The target was an HPF/RaiA family ribosome-associated protein from Aurantimonas.

Target sequence: MDIEIRTDSNIDGDADMVDKAKNEVEKSLGRFDAHVTSIHIHFSDASAGKEGLEDIQCMIEARMEGRKPEAVTEKASTTDNALSSAIGKMRRLLDSEIGKMRDAR

Starting nanobody, numbered sequentially along the chain: QVQLVESGGGLVQAGGSLRLSCAASGSTSSIKMMGWYRQAPGKERELVAAITNTGSTRYADSVKGRFTISRDNAKNTVYLQMNSLKPEDTAVYYCNFNTEYVYTFRGVPDGYWGKGTPVTVSS

Computed backbone of the complex, before any changes:
């Protein structure tokens, strides 16, 4: 599956963070490679630089050929926490959707 | 709006070297990330190397130790030094500039693309 990670201009990009995020995606979502063609991750600052700076948003979109994209969004005070929460949510969603495909045989 | 022009491609024997250049014109002050991609005949375009506005670099495993990406901020130019070239490096090489930090592990990002410069490595 293709993996793309993007951050807004308001969030510092960091190659180490991106490598860690890629590894977490592969570890947690890699077993869906037979069904998922691409994973898109977008980090954004939902607080727009305001006081607190706690609202990091992580959106994950998963695409499967011939099906609507699946997307989840989570917020946390750090990119690590937002990513971990969003990956967990996406994993559960993909388990359910792929289970439905096998059961509908 | 940003316009990109690649140059420096050509024919070279295996083991040789080439230096690619990508000159950018237009409104480049918001550019966060620059990169080189390549597309061999019958294959999909793939990342070769990327560099951020802060100097962080990333390379495809197949080119690590042989290729070096660099930039000249004063000239709005990004370079790819390609050493120890192999026939499998034969491709059209494209530069890409982006206003966001975009990291692809397969596939290619959006942003501004050049028209490409062909590189042929003969055995």
């Amino acid at each position: 599956m293709d993996i793309e990670i993007r951050t807004d201009s308001n969030i510092d990009g960091d190659a180490d963070m991106v490598d860690k995020a890629k590894n977490e995606v592969e570890k947690s979502l890699g077993r869906f490679d037979a069904h998922v063609t691409s994973i898109h991750i977008h980090f954004s600052d939902a607080s727009a630089g305001k006081e607190g700076l706690e609202d990091i948003q992580c959106m994950i979109e998963a695409r499967m050929e011939g099906r609507k994209p699946e997307a989840v969004t989570e917020k946390a005070s750090t990119t690590d926490n937002a990513l971990s929460s969003a990956i967990g949510k996406m994993r559960r969603l993909l388990d359910s959707e792929i289970g439905k495909m096998r059961d509908a045989r | 709006q940003v316009q990109l022009v690649e140059s420096g491609g050509g024919l070279v024997q295996a083991g040789g070297s080439l230096r690619l250049s990508c000159a950018a014109s237009g409104s480049t002050s918001s550019i966060k990330m620059m990169g080189w991609y390549r597309q061999a005949p019958g294959k999909e375009r793939e990342l070769v190397a990327a560099i951020t506005n802060t100097g962080s670099t990333r390379y495809a495993d197949s080119v690590k130790g042989r290729f070096t990406i660099s930039r000249d901020n004063a000239k709005n130019t990004v370079y790819l030094q390609m050493n120890s070239l192999k026939p499998e490096d034969t491709a059209v090489y494209y530069c890409n500039f982006n206003t966001e930090y975009v990291y692809t592990f397969r596939g290619v990002p959006d942003g501004y693309w050049g028209k490409g410069t062909p590189v042929t490595v003969s055995s």

Every structure and binding outcome described here was computed, and none was measured.

## Candidate 1: position 106

The edit R to K at position 106 was judged neutral for predicted binding, so the starting design remained the reference. In CDR3, R106 had touched target M1 and D2 and hydrogen-bonded to the M1 backbone. Lysine kept only the D2 contact, suggesting that M1 contributed little here.

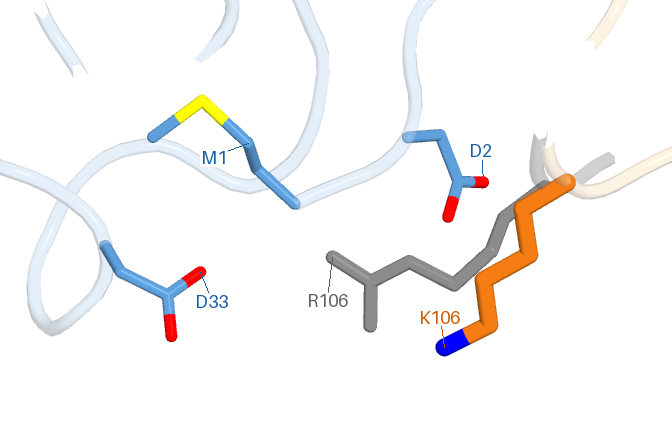
R to K at position 106 near target M1 and D2, with the old side chain gray, the new one orange and target residues blue. Dashes in these pictures mark polar contacts in a single prediction; the discussion ignores those that don't recur across predictions.

## Candidate 2: position 105

With F to N at position 105, predicted binding improved, and this candidate became the reference. F105 in CDR3 had rested against target I3, I5, V18 and K22. Asparagine retained the backbone pairing with I3 and added hydrogen bonds to the M1 and I3 backbone, while binder Y103 reached target K22. Polar bonding at the strand's edge apparently outweighed the ring's packing.

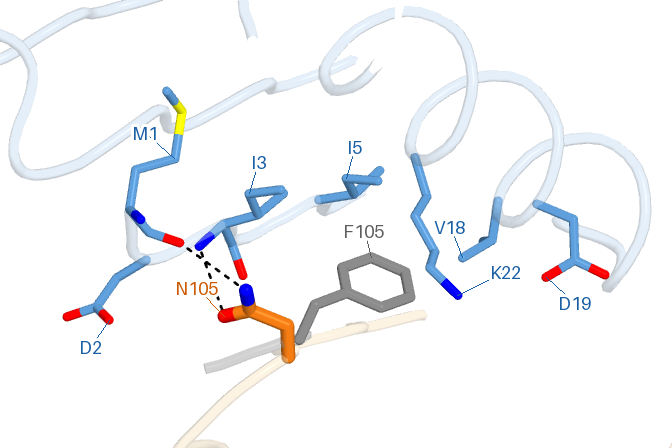
F to N at position 105, with target M1, I3, I5, V18 and K22.

## Candidate 3: position 58

Carrying R to Y at position 58, the binder was expected to attach less firmly, and the edit was dropped. In the reference, this CDR2 arginine only grazed target V18 and D19. Tyrosine settled against V18, but binder E100 lost contact with target T7 and D8, which may have outweighed the gain.

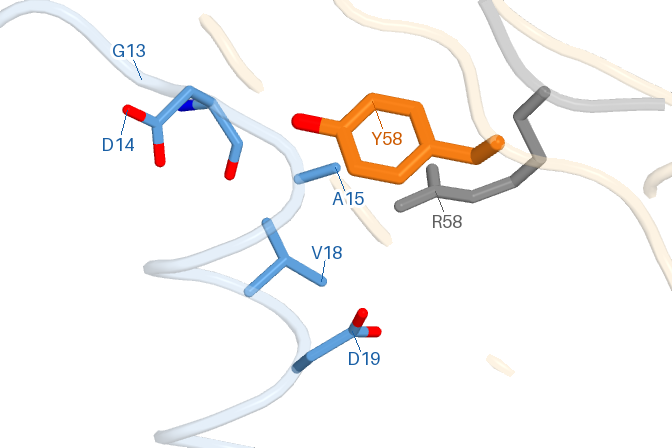
R to Y at position 58, with target A15, V18 and D19.

## Candidate 4: position 99

The form with T to S at position 99 performed on a par with the reference in the predictions and was not kept. Both CDR3 side chains merely brushed target S9. New polar contacts elsewhere, including a salt bridge from binder R58 to target D19, brought no evident benefit.

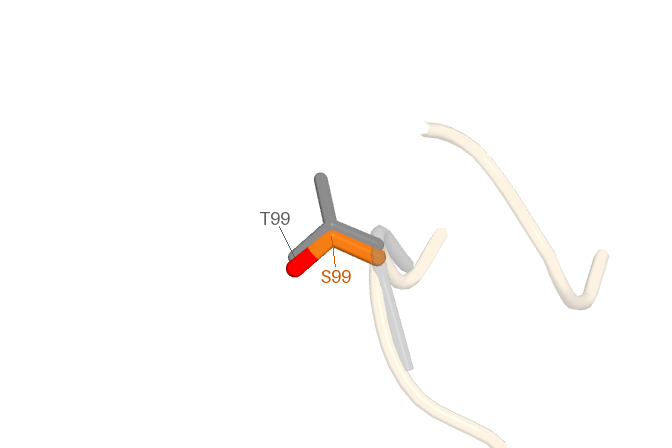
T to S at position 99, with no target residue near enough to be drawn.

## Candidate 5: position 104

Modelled binding deteriorated after T to S at position 104, and threonine was retained. It had lain against target E4, whereas serine made only glancing contact with I3 and E4. The lost methyl group probably supplied that packing, and branched threonine also suits an extended strand.

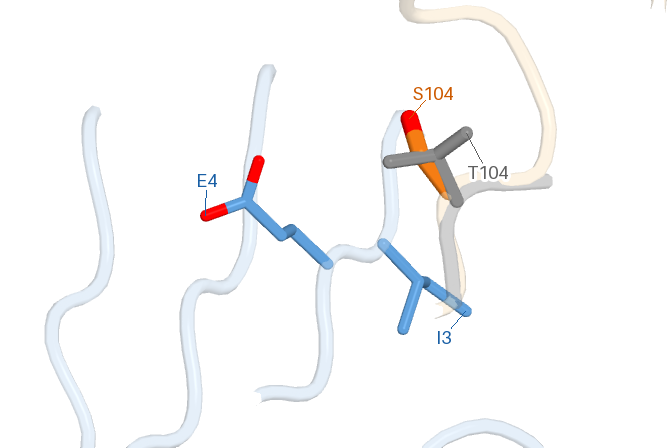
T to S at position 104, with target I3 and E4.

## Candidate 6: positions 32 and 105

K to L at position 32, with N to E at position 105, was a heavy loser for predicted binding and was discarded. K32 in CDR1 had touched target S9 and formed a salt bridge with D12, which leucine could not supply. N105 had bonded to the target's first residues. No reliable complex emerged, and the two effects could not be separated.

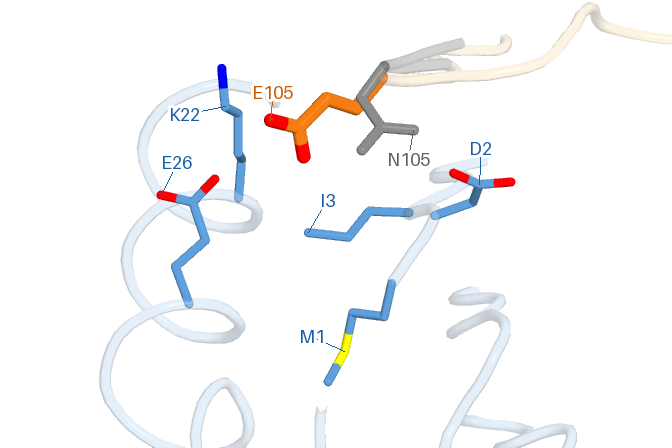
N to E at position 105, with target M1, D2, I3 and K22.

## Candidate 7: position 103

For Y to I at position 103, predicted binding was greatly weakened, and the reference stood. Y103 had paired with the backbone of target I5 and lain against I5, V18 and K22. The variant could not be placed with confidence; the shorter isoleucine probably failed to span from the target's strand to its helix.

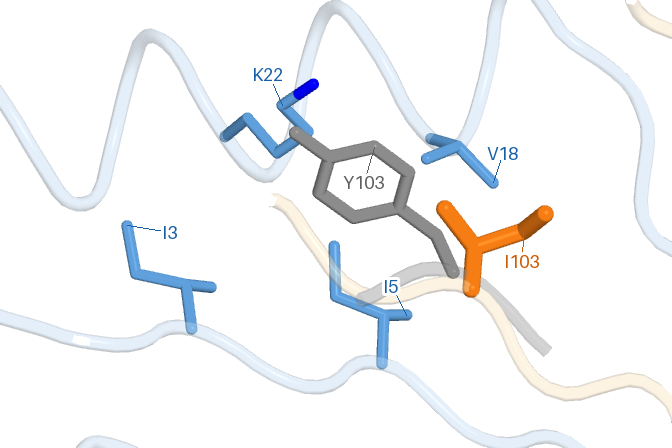
Y to I at position 103, with target I5, V18 and K22.

## Candidate 8: position 102

Carrying V to D at position 102, the binder was expected to attach far less firmly, and the edit was rejected. V102 had rested against target R6. Although aspartate might have paired with that arginine, no dependable binding mode appeared. Valine's nonpolar surface and preference for strands may have mattered more than complementary charge.

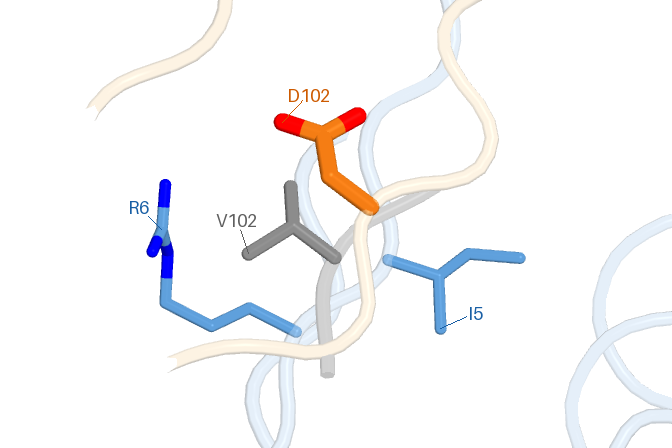
V to D at position 102, overlaid on the earlier design's pose, with target I5 and R6.

## Candidate 9: position 101

The form with Y to E at position 101 performed far worse than the reference in the predictions and was set aside. Y101 had paired with the backbone of target T7 and covered D12 and G13. Glutamate gave no credible complex, plausibly because it removed the ring and brought negative charge to an acidic loop.

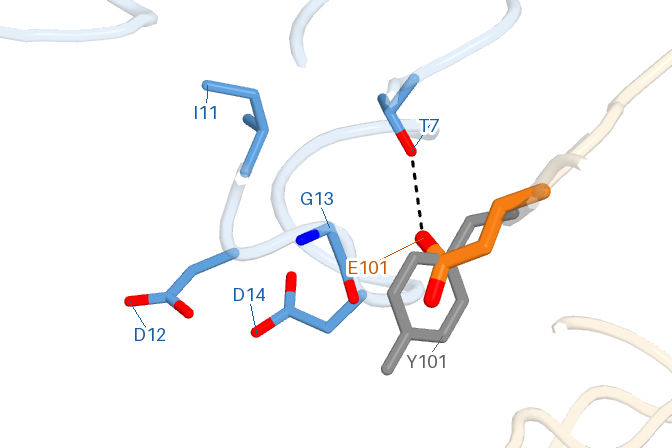
Y to E at position 101, with target T7, D12 and G13.

## Candidate 10: positions 101 and 110

Modelled binding deteriorated sharply after Y to L at position 101 with D to E at position 110, and neither edit was kept. Leucine removed the ring from the target's loop, while glutamate lengthened the CDR3 side chain that had formed a salt bridge with target R6. Either could have explained why placement became uncertain.

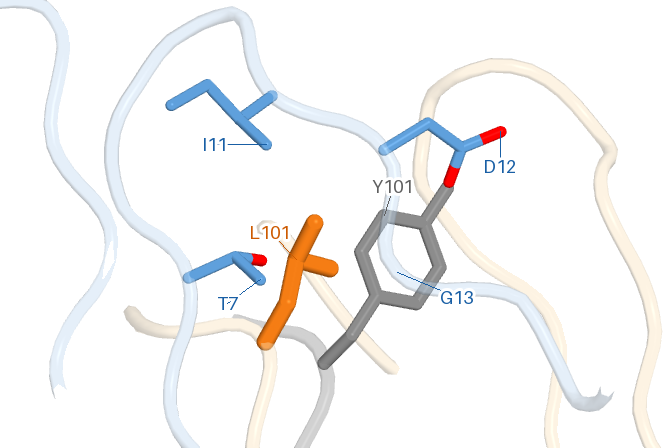
Y to L at position 101, with target T7, I11, D12 and G13.

## Candidate 11: positions 98 and 101

N to P at position 98, with Y to L at position 101, was a heavy loser for predicted binding, leaving the reference unchanged. N98 had scarcely reached target R6, but proline could have distorted the base of CDR3. Again no reliable complex formed. Every candidate lacking Y101 had fared badly, suggesting a need for its ring, although leucine was never tested alone.

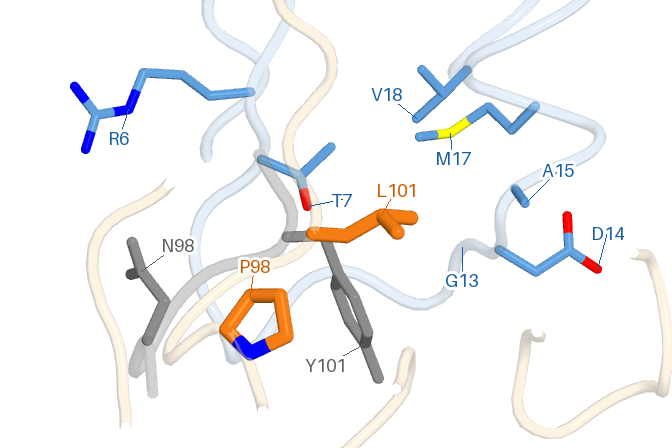
Y to L at position 101 and N to P at position 98, with target R6, T7 and G13.

## Candidate 12: positions 58 and 105

With R to Y at position 58 and N to E at position 105, predicted binding improved, giving a new reference. Y58 lay against target V18 and hydrogen-bonded to K22. E105 kept the I3 backbone bonds and formed a salt bridge with K22, despite approaching the like-charged D2. Since Y58 alone had been unfavorable, the gain probably came from E105 or from the pair engaging K22 together. This also cast suspicion on L32 in candidate 6.

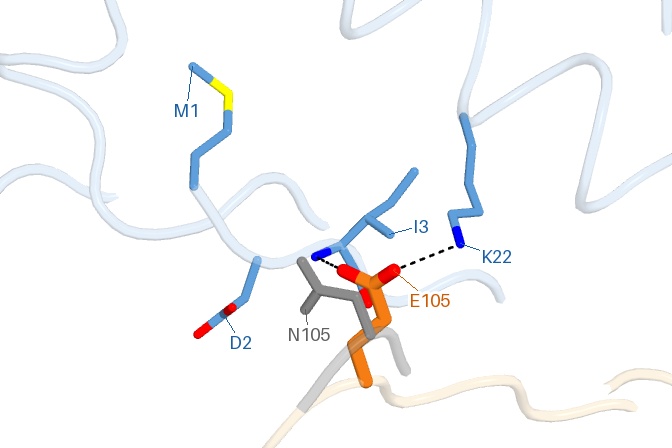
N to E at position 105, with target D2, I3 and K22.

## Candidate 13: positions 56 and 103

Carrying S to N at position 56 and Y to S at position 103, the binder was expected to attach far less firmly, and both edits were dropped. S56 in CDR2 had touched target D14 and bonded to the A15 backbone, while Y103 had covered V18. No trustworthy complex was obtained. Losing the ring was the likelier cause, given candidate 7, but N56 may have contributed.

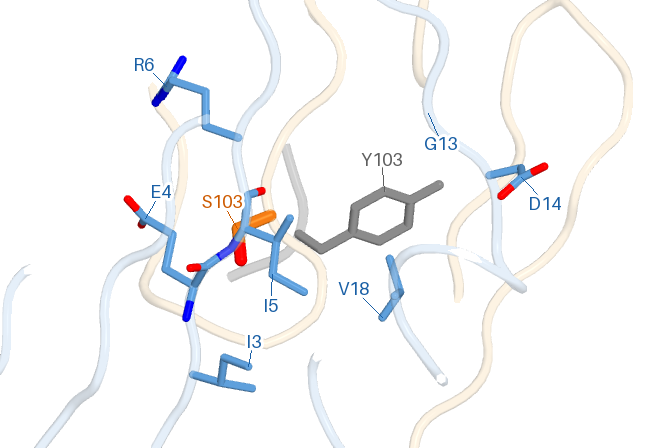
Y to S at position 103, overlaid on the earlier design's pose, with target I5 and V18.

## Candidate 14: position 33

The form with M to L at position 33 performed far better in the predictions and became the reference. Neither CDR1 side chain touched the target consistently, and the only gain was contact between binder Y103 and target G13. The contacts did not explain so large an effect; leucine may have steadied the binding loops.

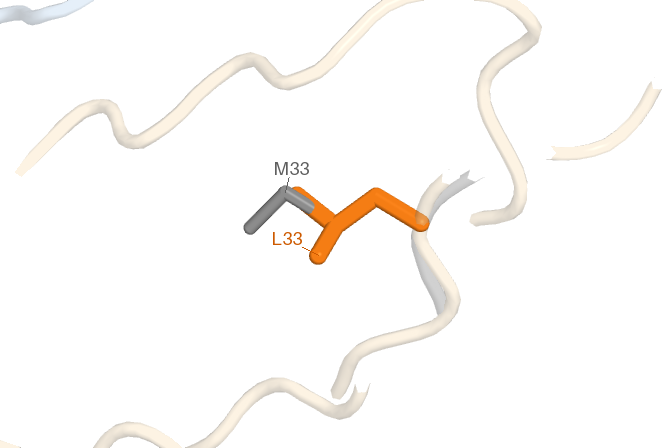
M to L at position 33, with no target residue near enough to be drawn.

## Candidate 15: positions 58 and 104

Modelled binding deteriorated sharply after Y to E at position 58 with T to R at position 104, and the reference stood. R104 replaced threonine's hydrogen bond to target E4 with a salt bridge. However, E58 lost the V18 and K22 contacts, and binder S56 left target D14 and A15. This pointed to disengagement of CDR2, though neither edit was isolated.

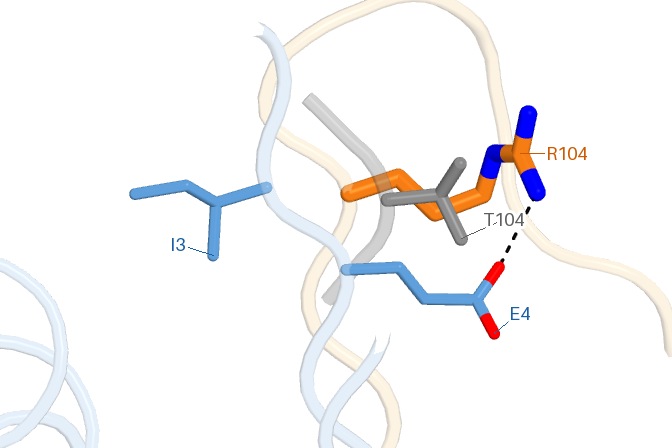
T to R at position 104, with target I3 and E4.

## Candidate 16: position 58

Y to T at position 58 was a loser for predicted binding and was not adopted. Threonine only skimmed target A15, giving up tyrosine's contacts with V18 and K22, while binder Y101 lost I11 and D12 on the target. It was apparently too short to engage the helix.

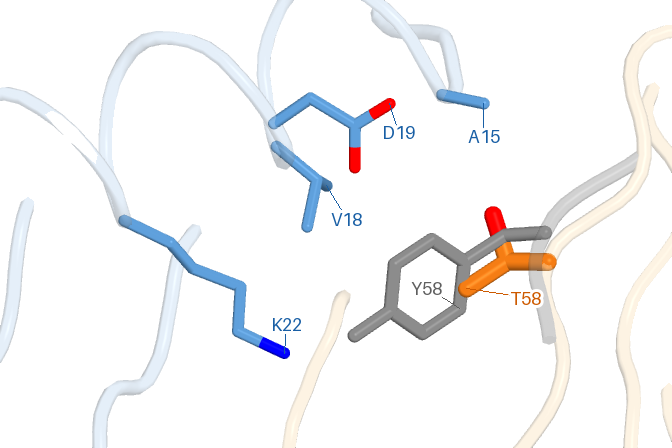
Y to T at position 58, with target A15, V18 and K22.

## The resulting design

Candidate 14 was the best overall, carrying L33, Y58 and E105, and was predicted to bind far better than the starting design.

Final sequence: QVQLVESGGGLVQAGGSLRLSCAASGSTSSIKLMGWYRQAPGKERELVAAITNTGSTYYADSVKGRFTISRDNAKNTVYLQMNSLKPEDTAVYYCNFNTEYVYTERGVPDGYWGKGTPVTVSS

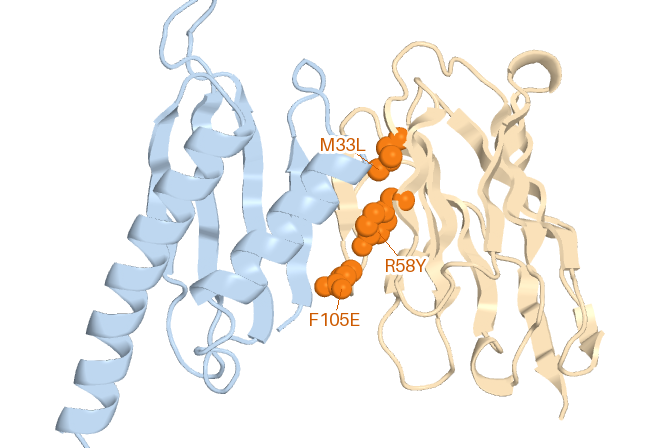
The whole final complex, with the target pale blue, the binder pale orange and side chains that differ from the start as orange spheres.

The predictions favored a CDR3 that paired as a strand with the target, joining binder positions 101, 103 and 105 to the backbone of target T7, I5 and I3. Along it, they favored tyrosine at 101 against the target's loop, tyrosine at 103 against V18, and branched valine and threonine at 102 and 104. Position 105 preferred a polar side chain, with glutamate and Y58 together engaging target K22. Leucine at 33 helped without direct contact, while binder E100 and D110 provided salt bridges to target R6.

Conservative edits at 99 and 106 were tolerated. The predictions disfavored removing either CDR3 tyrosine at 101 or 103, placing aspartate at 102, shortening 104, or shortening 58 once E105 was present.